# Minibinder design against Clunio marinus CLUMA_CG014367

A glutamate, sitting beside a leucine in a surface loop, is the most distinctive residue of this site on CLUMA_CG014367, isoform A, from Clunio marinus. The sequence used may be a single domain of that protein, and the binder is an 84-residue minibinder. All structures and effects described here are computed by a structural model: they are plausible, but none has been measured.

Target sequence: MFKIFLYCFIHSIIGQSLAQYPLPENGDCDDLCKSSLSVNAKDVLGIWYVAKGTHLFVTSRCIRLNITNIDDNRNLLEKTETIISTGKTIKTEAIMHFFGNGTYVNSYTELEIPMRFEIFHVSDQSLALVLCRECGFFSKNGSGIFLEILTRLPYPKCELVDEMYSTMSGCGVPEDAMVRVDQSDCNNSCS

Starting binder: MVIMLVEFKKIKKEELRKFLKSLLKDNPNVLFVIPSIIDGDDPDDYFVKFLFRNREDAEEFLESLQEALEKGKVNVEEVHIYIV

Modelled complex:
């Protein structure tokens, strides 16, 4: 006989991030926020920390990505994050598929639903991403748009983070919808 | 936006995958789902993050999930559900 445990988590973090975003009524990610960059799989390799992002990251701290190359168009993405409510560290694995433009698609090994990303900035220090989840076949209520600002250092200067947000500001997600990720006291390894 | 975190304890990977696909097919208002493993724990334990547009959609999904679990649609020892 299995057991079900339900935790109704009313936490101050939830109360502080009660901002509810009206989702766009149009559900086509190609129309909402598309990058004009040309990006190769090798441009994004190595260690990244999530410095700031939309509500996806309210549950987690110590969010670290390691991106390694598979071939000309594909990378392996390994992400670790610590869930604040449980203290557990989880690991997520995906294959990143690149097309030579500003778009890549993550394929997660456990599910076949692809997740589409647009890269708005890439340099040796920072990476600005937009995740657009299209509600097409499952829902006609539009798209979910999520921002991620990634940096090589866990504690980037505020000016860098602000500059990265500015590259994505046309996607309709206000800056106060983003949360800073706590990267303190996480890992003793080099970044 | 509402996040639901679900820990499935002692479930086979193939069974979780089939269960999640069936559950998502029946629940089109789930924005996306991210399955993960728990570092250092039993390899048969999984952590799944679900995202919803609002609490109403999350509550509808919760009812669907609980009903499916109670009907024994998946072989699992424990399920822990956190609504954030």
């Amino acid at each position: 006989m299995f057991k079900i445990f339900l935790y109704c988590f009313i936490h101050s973090i939830i109360g502080q991030s009660l901002a509810q975003y009206p989702l766009p009524e149009n559900g086509d990610c190609d129309d909402l926020c598309k990058s004009s960059l040309s990006v190769n799989a090798k441009d994004v390799l190595g260690i990244w920390y999530v410095a700031k992002g939309t509500h996806l990251f309210v549950t987690s701290r110590c969010i670290r990505l390691n991106i390694t190359n598979i071939d000309d168009n594909r990378n392996l993405l390994e992400k670790t994050e610590t869930i604040i409510s449980t203290g557990k560290t989880i690991k997520t694995e995906a294959i990143m598929h690149f097309f030579g433009n500003g778009t890549y698609v993550n394929s997660y090994t456990e599910l076949e639903i692809p997740m589409r990303f647009e890269i708005f900035h890439v340099s040796d220090q920072s990476l600005a991403l937009v995740l657009c989840r299209e509600c097409g076949f499952f829902s006609k209520n539009g798209s979910g748009i999520f921002l991620e600002i990634l940096t090589r250092l866990p504690y980037p200067k505020c000016e860098l983070v602000d500059e990265m947000y500015s590259t994505m500001s046309g996607c309709g997600v206000p800056e106060d919808a983003m949360v800073r990720v706590d990267q303190s006291d996480c890992n003793n390894s080099c970044s | 936006m509402v996040i639901m975190l679900v820990e499935f304890k002692k479930i086979k990977k193939e069974e979780l995958r089939k269960f999640l696909k069936s559950l998502l097919k029946d629940n089109p208002n789930v924005l996306f789902v991210i399955p993960s493993i728990i570092d250092g724990d039993d390899p048969d334990d999984y952590f799944v993050k679900f995202l919803f547009r609002n609490r109403e959609d999350a509550e509808e999904f919760l009812e669907s999930l609980q009903e499916a679990l109670e009907k024994g649609k998946v072989n699992v020892e424990e399920v822990h559900i956190y609504i954030v």

That glutamate, the target's Glu110, starts out in a salt bridge with binder Lys13. The binder's fourth strand pairs with the target's N-terminal strand, the end of its second strand pairs with target Thr89 and Lys91, and its Phe32 rests in a largely hydrophobic patch. Every mutation below is in the binder, and each variant is built on and compared with the current lead, the best design up to that point.

## L24N

Per the model, L24N probably does not alter affinity for the target. Leu24, in the binder's first helix, only grazes target Phe138. Asparagine lies against target Phe137 and Phe138 and hydrogen-bonds to the latter's backbone, while binder Ile37 loses side-chain contact with target Lys91. These changes may offset each other, and the starting design remains the lead.

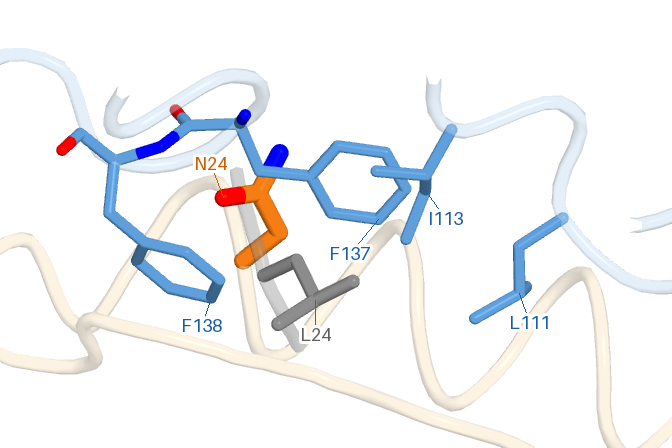
L24N near target Phe137 and Phe138, with the old side chain in gray, the new one in orange and target residues in blue. Each close-up shows one of several predicted models, with close polar atoms joined by dashes; the text counts only contacts that most of the models share.

## K13N/D39L

Variant K13N/D39L has higher predicted affinity than the current lead, and replaces it. In the first helix, Asn13 gives up the salt bridge to target Glu110, though binder Arg17 now reaches that residue. Loop residue Leu39 keeps aspartate's backbone hydrogen bond to target Thr89 and its contacts with Thr89 and Lys91. Leucine may suit the nonpolar parts of those side chains, but neither mutation can be credited alone.

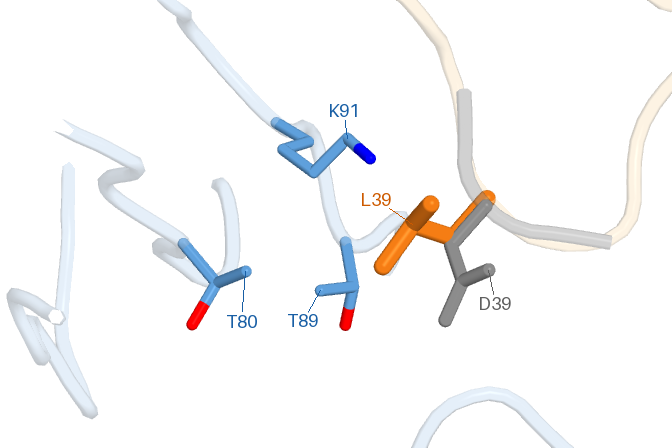
D39L beside target Thr89 and Lys91.

## P28A/L31K/F47W/R53H

The modelled interaction of the P28A/L31K/F47W/R53H variant is far weaker than the current lead's, with no reliable binding mode. Binder Pro28, Leu31 and Arg53 make only glancing contacts in the lead, whereas Phe47, on the third strand, sits against target Ile83 and Ile90. Tryptophan may be too bulky there, or Lys31 may be repelled by target Arg133, but the cause cannot be isolated.

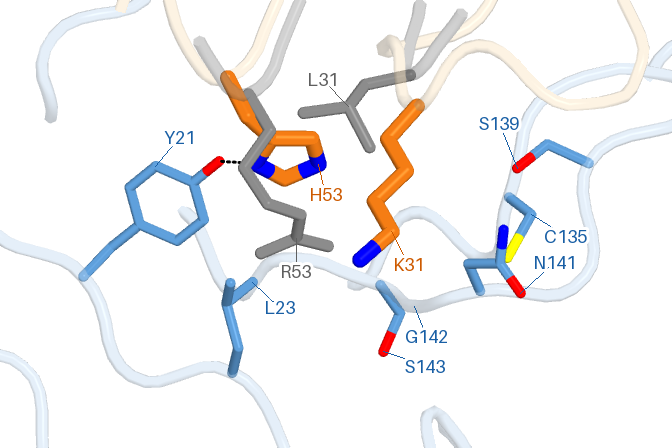
R53H and L31K near target Leu23, Cys135 and Asn141.

## R17P/L20N/I38L/E77D

With R17P/L20N/I38L/E77D, the binder is expected to hold the target less strongly. Asn20 trades leucine's hydrophobic contact with target Leu111 for a hydrogen bond to the Glu110 backbone. Pro17 still touches target Glu110, but removes a positive charge and may distort the first helix. Leu38 stays against target Lys88, and Asp77 keeps its backbone bond to target Lys3, so the helix mutations are the likelier cause. None is kept.

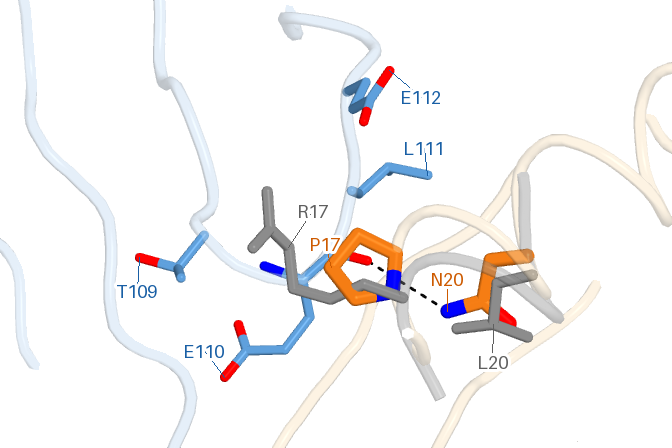
R17P and L20N facing target Glu110 and Leu111.

## F47H

If F47H is tested, the model expects it to come out ahead of the current lead. Histidine touches the same target residues as phenylalanine, Ile83 and Ile90, and binder Ile3 regains contact with target Leu56. A smaller, more polar ring may fit better near the charged residues flanking these isoleucines, though the contacts do not really explain the gain. His47 is carried forward.

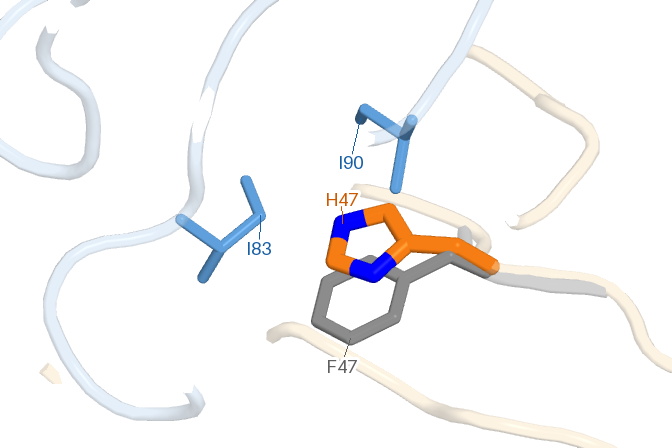
F47H against target Ile83 and Ile90.

## L31I/K49A/L69F/V76I

It would seem that L31I/K49A/L69F/V76I leaves predicted affinity far lower, and the model cannot place the binder with confidence. Ala49 cannot form the salt bridge that this third-strand lysine makes with target Glu81. Leu69 and Val76, both near target Phe2, grow larger, and Ile31 adds branching where the binder's backbone bonds to target Arg133. Any of these could contribute, and the lead stands.

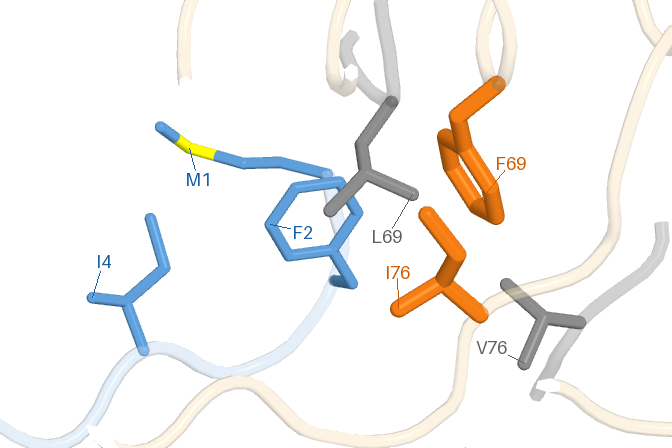
L69F and V76I near target Phe2 and Ile4.

## N13R/P35M/I37P/V84H

Per the model, N13R/P35M/I37P/V84H probably boosts affinity, and it becomes the lead. Asn13 has no stable contact, but arginine restores the salt bridge to target Glu110 and hydrogen-bonds to the Thr109 backbone. On the second strand, Met35 covers target Glu110 as well as Leu111, and Pro37 touches Glu110 while keeping the backbone bond to Lys91.

At the binder's C-terminus, valine reaches only target Thr59, whereas His84 adds Phe9 and a hydrogen bond to His11. Fuller coverage of both areas plausibly outweighs the contacts that binder Phe32 loses with target Arg133 and Phe146, but the credit belongs to the whole set.

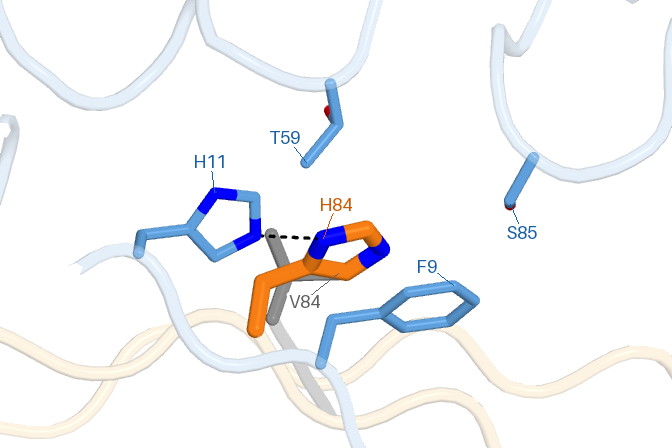
V84H among target Phe9, His11 and Thr59.

## L51M/E70S

Variant L51M/E70S is similar to the current lead in predicted affinity and is not adopted. Met51, on the third strand, meets target Leu56 and Phe146 just as leucine does, suggesting that either hydrophobic chain serves. Position 70, in the second helix, only brushes target Phe2 as glutamate or serine.

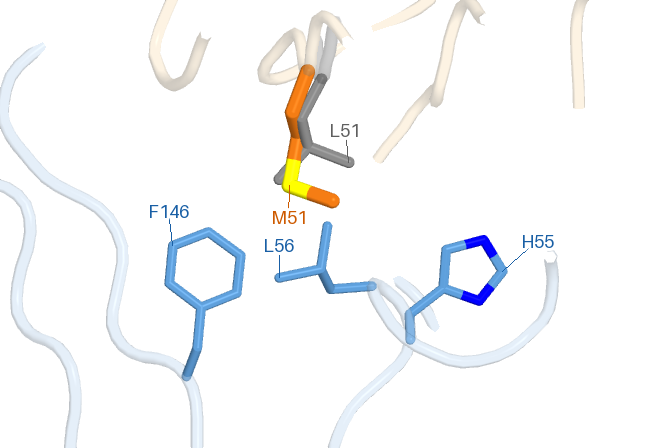
L51M beside target Leu56 and Phe146.

## I38Q

The interaction made by the I38Q variant keeps the current lead's computed strength. Either side chain at this loop position lies against target Lys88. Binder His47 gains a hydrogen bond to target Thr86, while binder Glu7 loses its salt bridge to Lys88, perhaps an even trade. Ile38 stays.

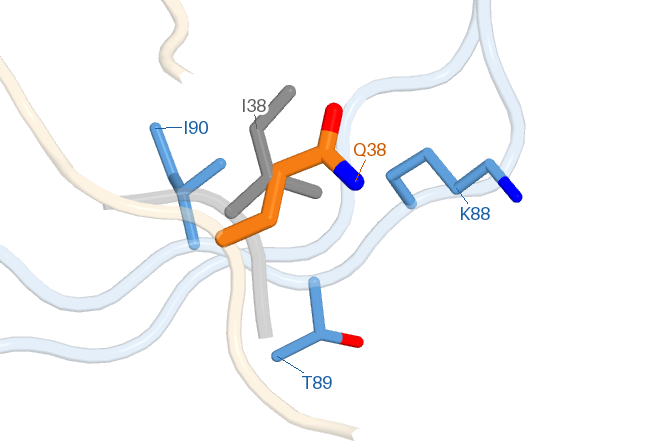
I38Q next to target Lys88.

## M35N/L69F

If the binder carries M35N/L69F, it is predicted to bind less strongly, so the lead is unchanged. Asn35 still touches target Glu110 but loses Leu111, as does binder Arg17; a short polar side chain probably covers that leucine poorly. Phe69 keeps leucine's contacts with target Phe2 and Ile4, but binder Glu77 loses its backbone bond to nearby target Lys3. Either mutation could be responsible.

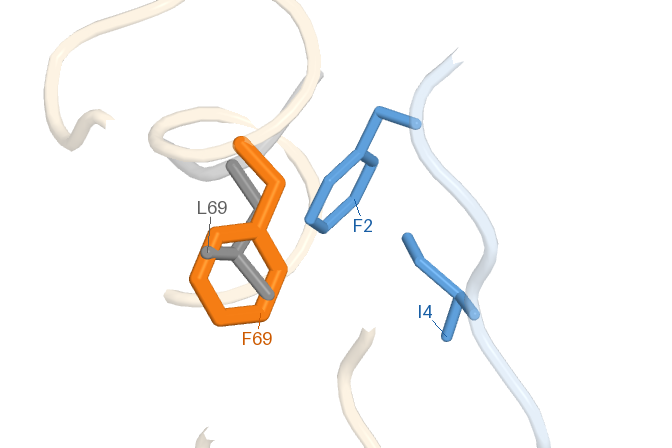
L69F against target Phe2 and Ile4.

## Y46F/I81Q

If Y46F/I81Q is tested, it should, by prediction, fall behind the current lead. Binder residue 46 hardly reaches target Glu110 in either form. Ile81, in the fourth strand, makes backbone hydrogen bonds to target Phe5 and Tyr7 and rests against Leu6; glutamine loses all of these and touches Cys8 instead. Disrupted strand pairing is the likely cause, though I81Q is not tried alone. The lead stays.

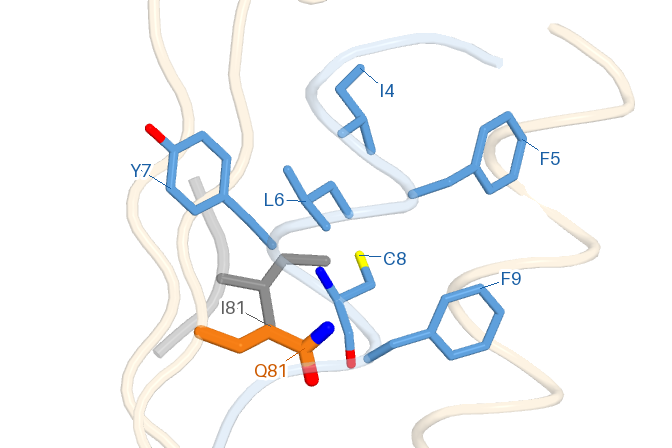
I81Q along the target strand from Ile4 to Phe9.

## R55L

It would seem that R55L leaves modelled affinity where it was. Neither arginine nor leucine at this position in the second helix makes lasting contact with the target, which probably explains why losing the charge matters little. Arg55 is retained.

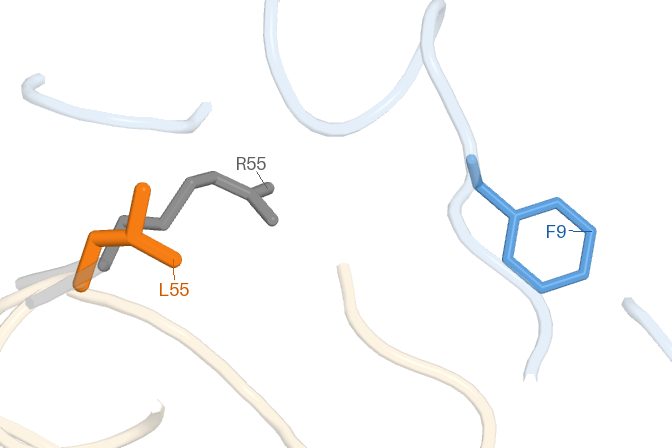
R55L with target Phe9.

## Y82I

Per the model, Y82I probably makes little difference to affinity. Tyr82, on the fourth strand, spans target Tyr7, Phe9 and Thr86, while isoleucine reaches only Tyr7, and binder His80 loses its hydrogen bond to that tyrosine. Those contacts appear dispensable, perhaps because the backbone pairing survives. The lead keeps Tyr82.

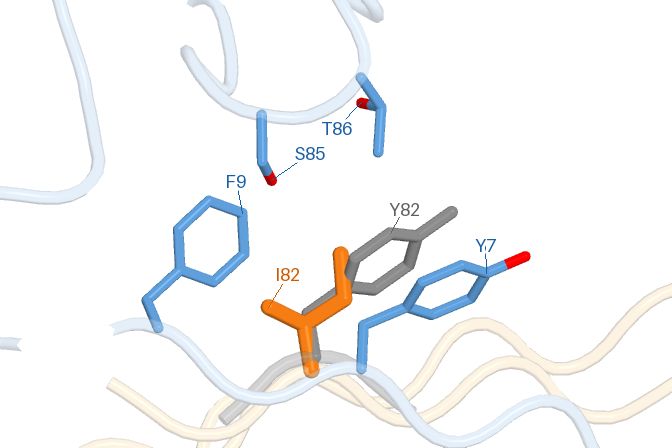
Y82I near target Tyr7, Phe9 and Thr86.

## S36E

Variant S36E has far lower predicted affinity than the current lead and no dependable docked structure. Ser36, on the second strand, fits against target Ile90 and Thr92 and hydrogen-bonds to the threonine. Glutamate probably overfills this space and brings negative charge close to target Glu81. As a lone mutation, it shows how sensitive this position is, and serine stays.

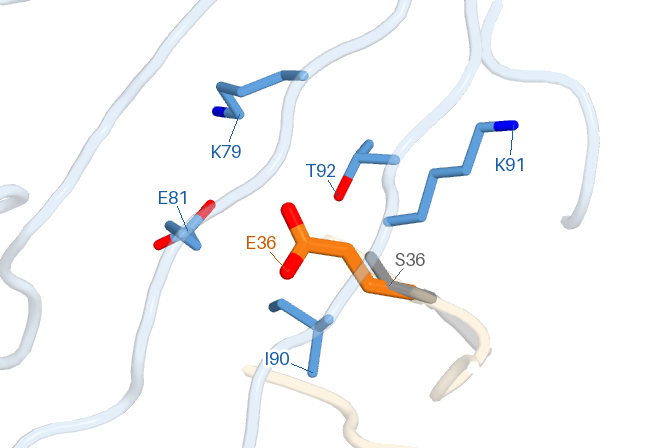
S36E laid onto the lead's pose, near target Glu81, Ile90 and Thr92.

## F32Y

The modelled interaction of the F32Y variant is about as strong as the current lead's. On the second strand, tyrosine meets target Leu56, Met115 and Leu131 just as phenylalanine does. The ring seems to do the work, with the hydroxyl tolerated but making no hydrogen bond to the target. Phe32 remains.

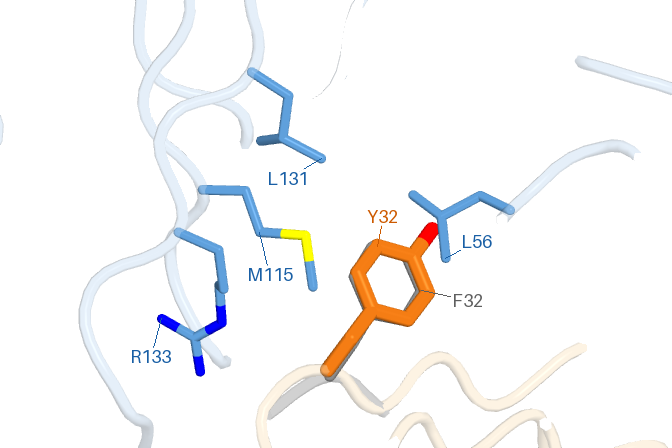
F32Y among target Leu56, Met115 and Leu131.

## I3V/V33L/P37K/E77Y

Edited by I3V/V33L/P37K/E77Y, the binder is expected to bind about as strongly, and the lead is unchanged. The shorter Val3, on the first strand, keeps target His55 and Thr59 but loses Leu56. Leu33 still meets target Leu111, and Lys37 preserves proline's contact with Glu110 and backbone bond to Lys91. Tyr77 loses the backbone bond to target Lys3, suggesting that this end of the pairing can loosen, unless the other mutations compensate.

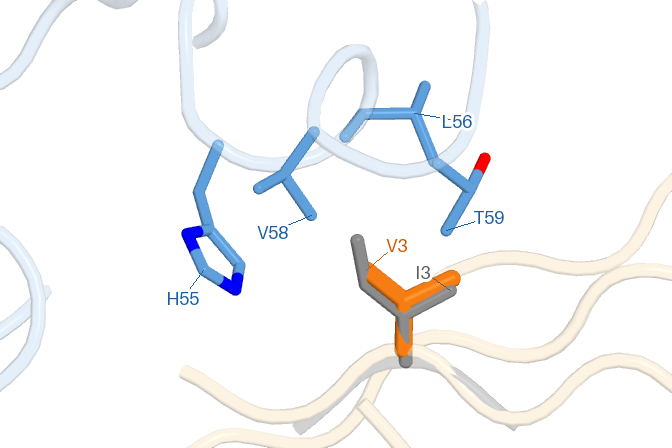
I3V near target His55, Leu56 and Thr59.

## M35F/L39G/L62R/E70N

If M35F/L39G/L62R/E70N is tested, the model expects it to finish far behind the current lead. The binder shifts on the target. Gly39 loses the backbone bond to target Thr89 and most contact with Lys91, and Phe35 keeps Leu111 but not Glu110. In the second helix, Arg62 abandons leucine's contact with target Leu6, and Asn70 loses a marginal one with Phe2. A floppier loop and a charge at a hydrophobic contact are both plausible causes. The variant is dropped.

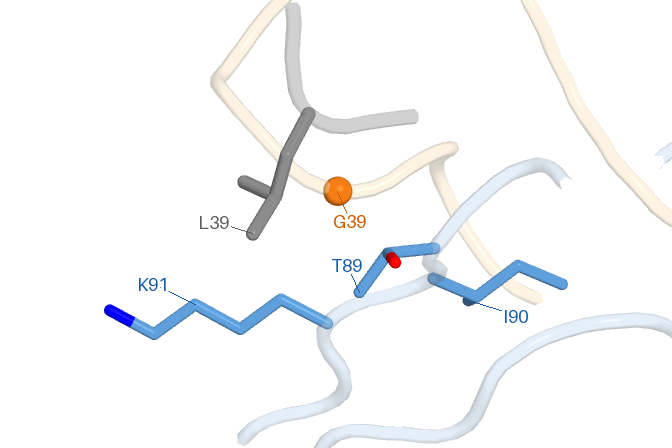
L39G beside target Thr89 and Lys91.

## I38Y

It would seem that I38Y leaves predicted affinity unchanged. Tyrosine keeps the contact with target Lys88 and adds Ile90, to no evident benefit. Together with I38Q, this suggests a permissive loop position, and Ile38 is retained.

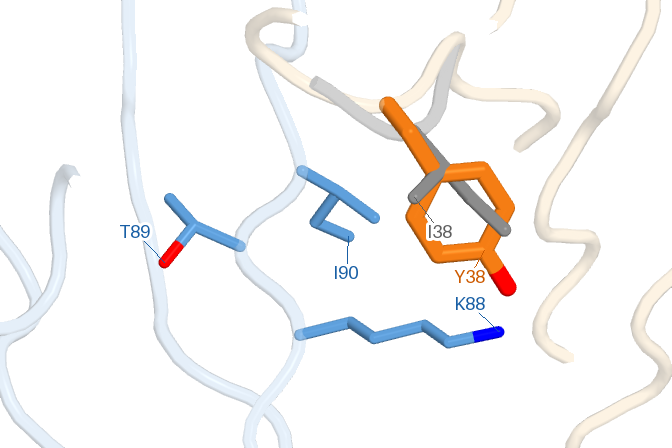
I38Y next to target Lys88 and Ile90.

## The resulting design

The best design overall is the lead established by N13R/P35M/I37P/V84H. Relative to the start it carries K13R/P35M/I37P/D39L/F47H/V84H, with far better predicted binding and a confidently modelled interface.

Final binder: MVIMLVEFKKIKREELRKFLKSLLKDNPNVLFVIMSPILGDDPDDYHVKFLFRNREDAEEFLESLQEALEKGKVNVEEVHIYIH

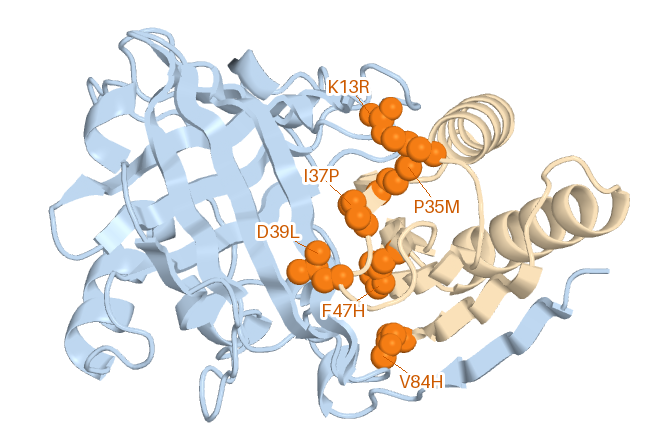
The final complex, with the target in pale blue, the binder in pale orange and side chains that differ from the start as orange spheres.

## What the target wants

The predictions favor intact strand pairing: binder residues 79 to 83 along target Lys3 to Phe9, and residues 37 and 39 along target Lys91 and Thr89. Hydrophobic binder residues at 62 and 81 cover target Leu6, and His84 finishes the strand against Phe9 and His11.

Around the target's acidic Glu110 and Glu112, the favored design offers Arg13 and Arg17, with hydrophobic Leu20 and Met35 over Leu111. It has a small hydrogen-bonding serine at 36, histidine at 47 against the target's isoleucines, and Lys49 opposite target Glu81. Phenylalanine or tyrosine at 32, and leucine or methionine at 51, suit the patch around target Leu56. Binder positions 24, 38, 55 and 82 tolerate the single changes tried.

The clearest thing to avoid is glutamate at 36. Proline in the first helix, glycine at 39, loss of Lys49, and polar or charged residues at 20, 35, 62 or 81 also look risky, although each appears only in combination with other mutations.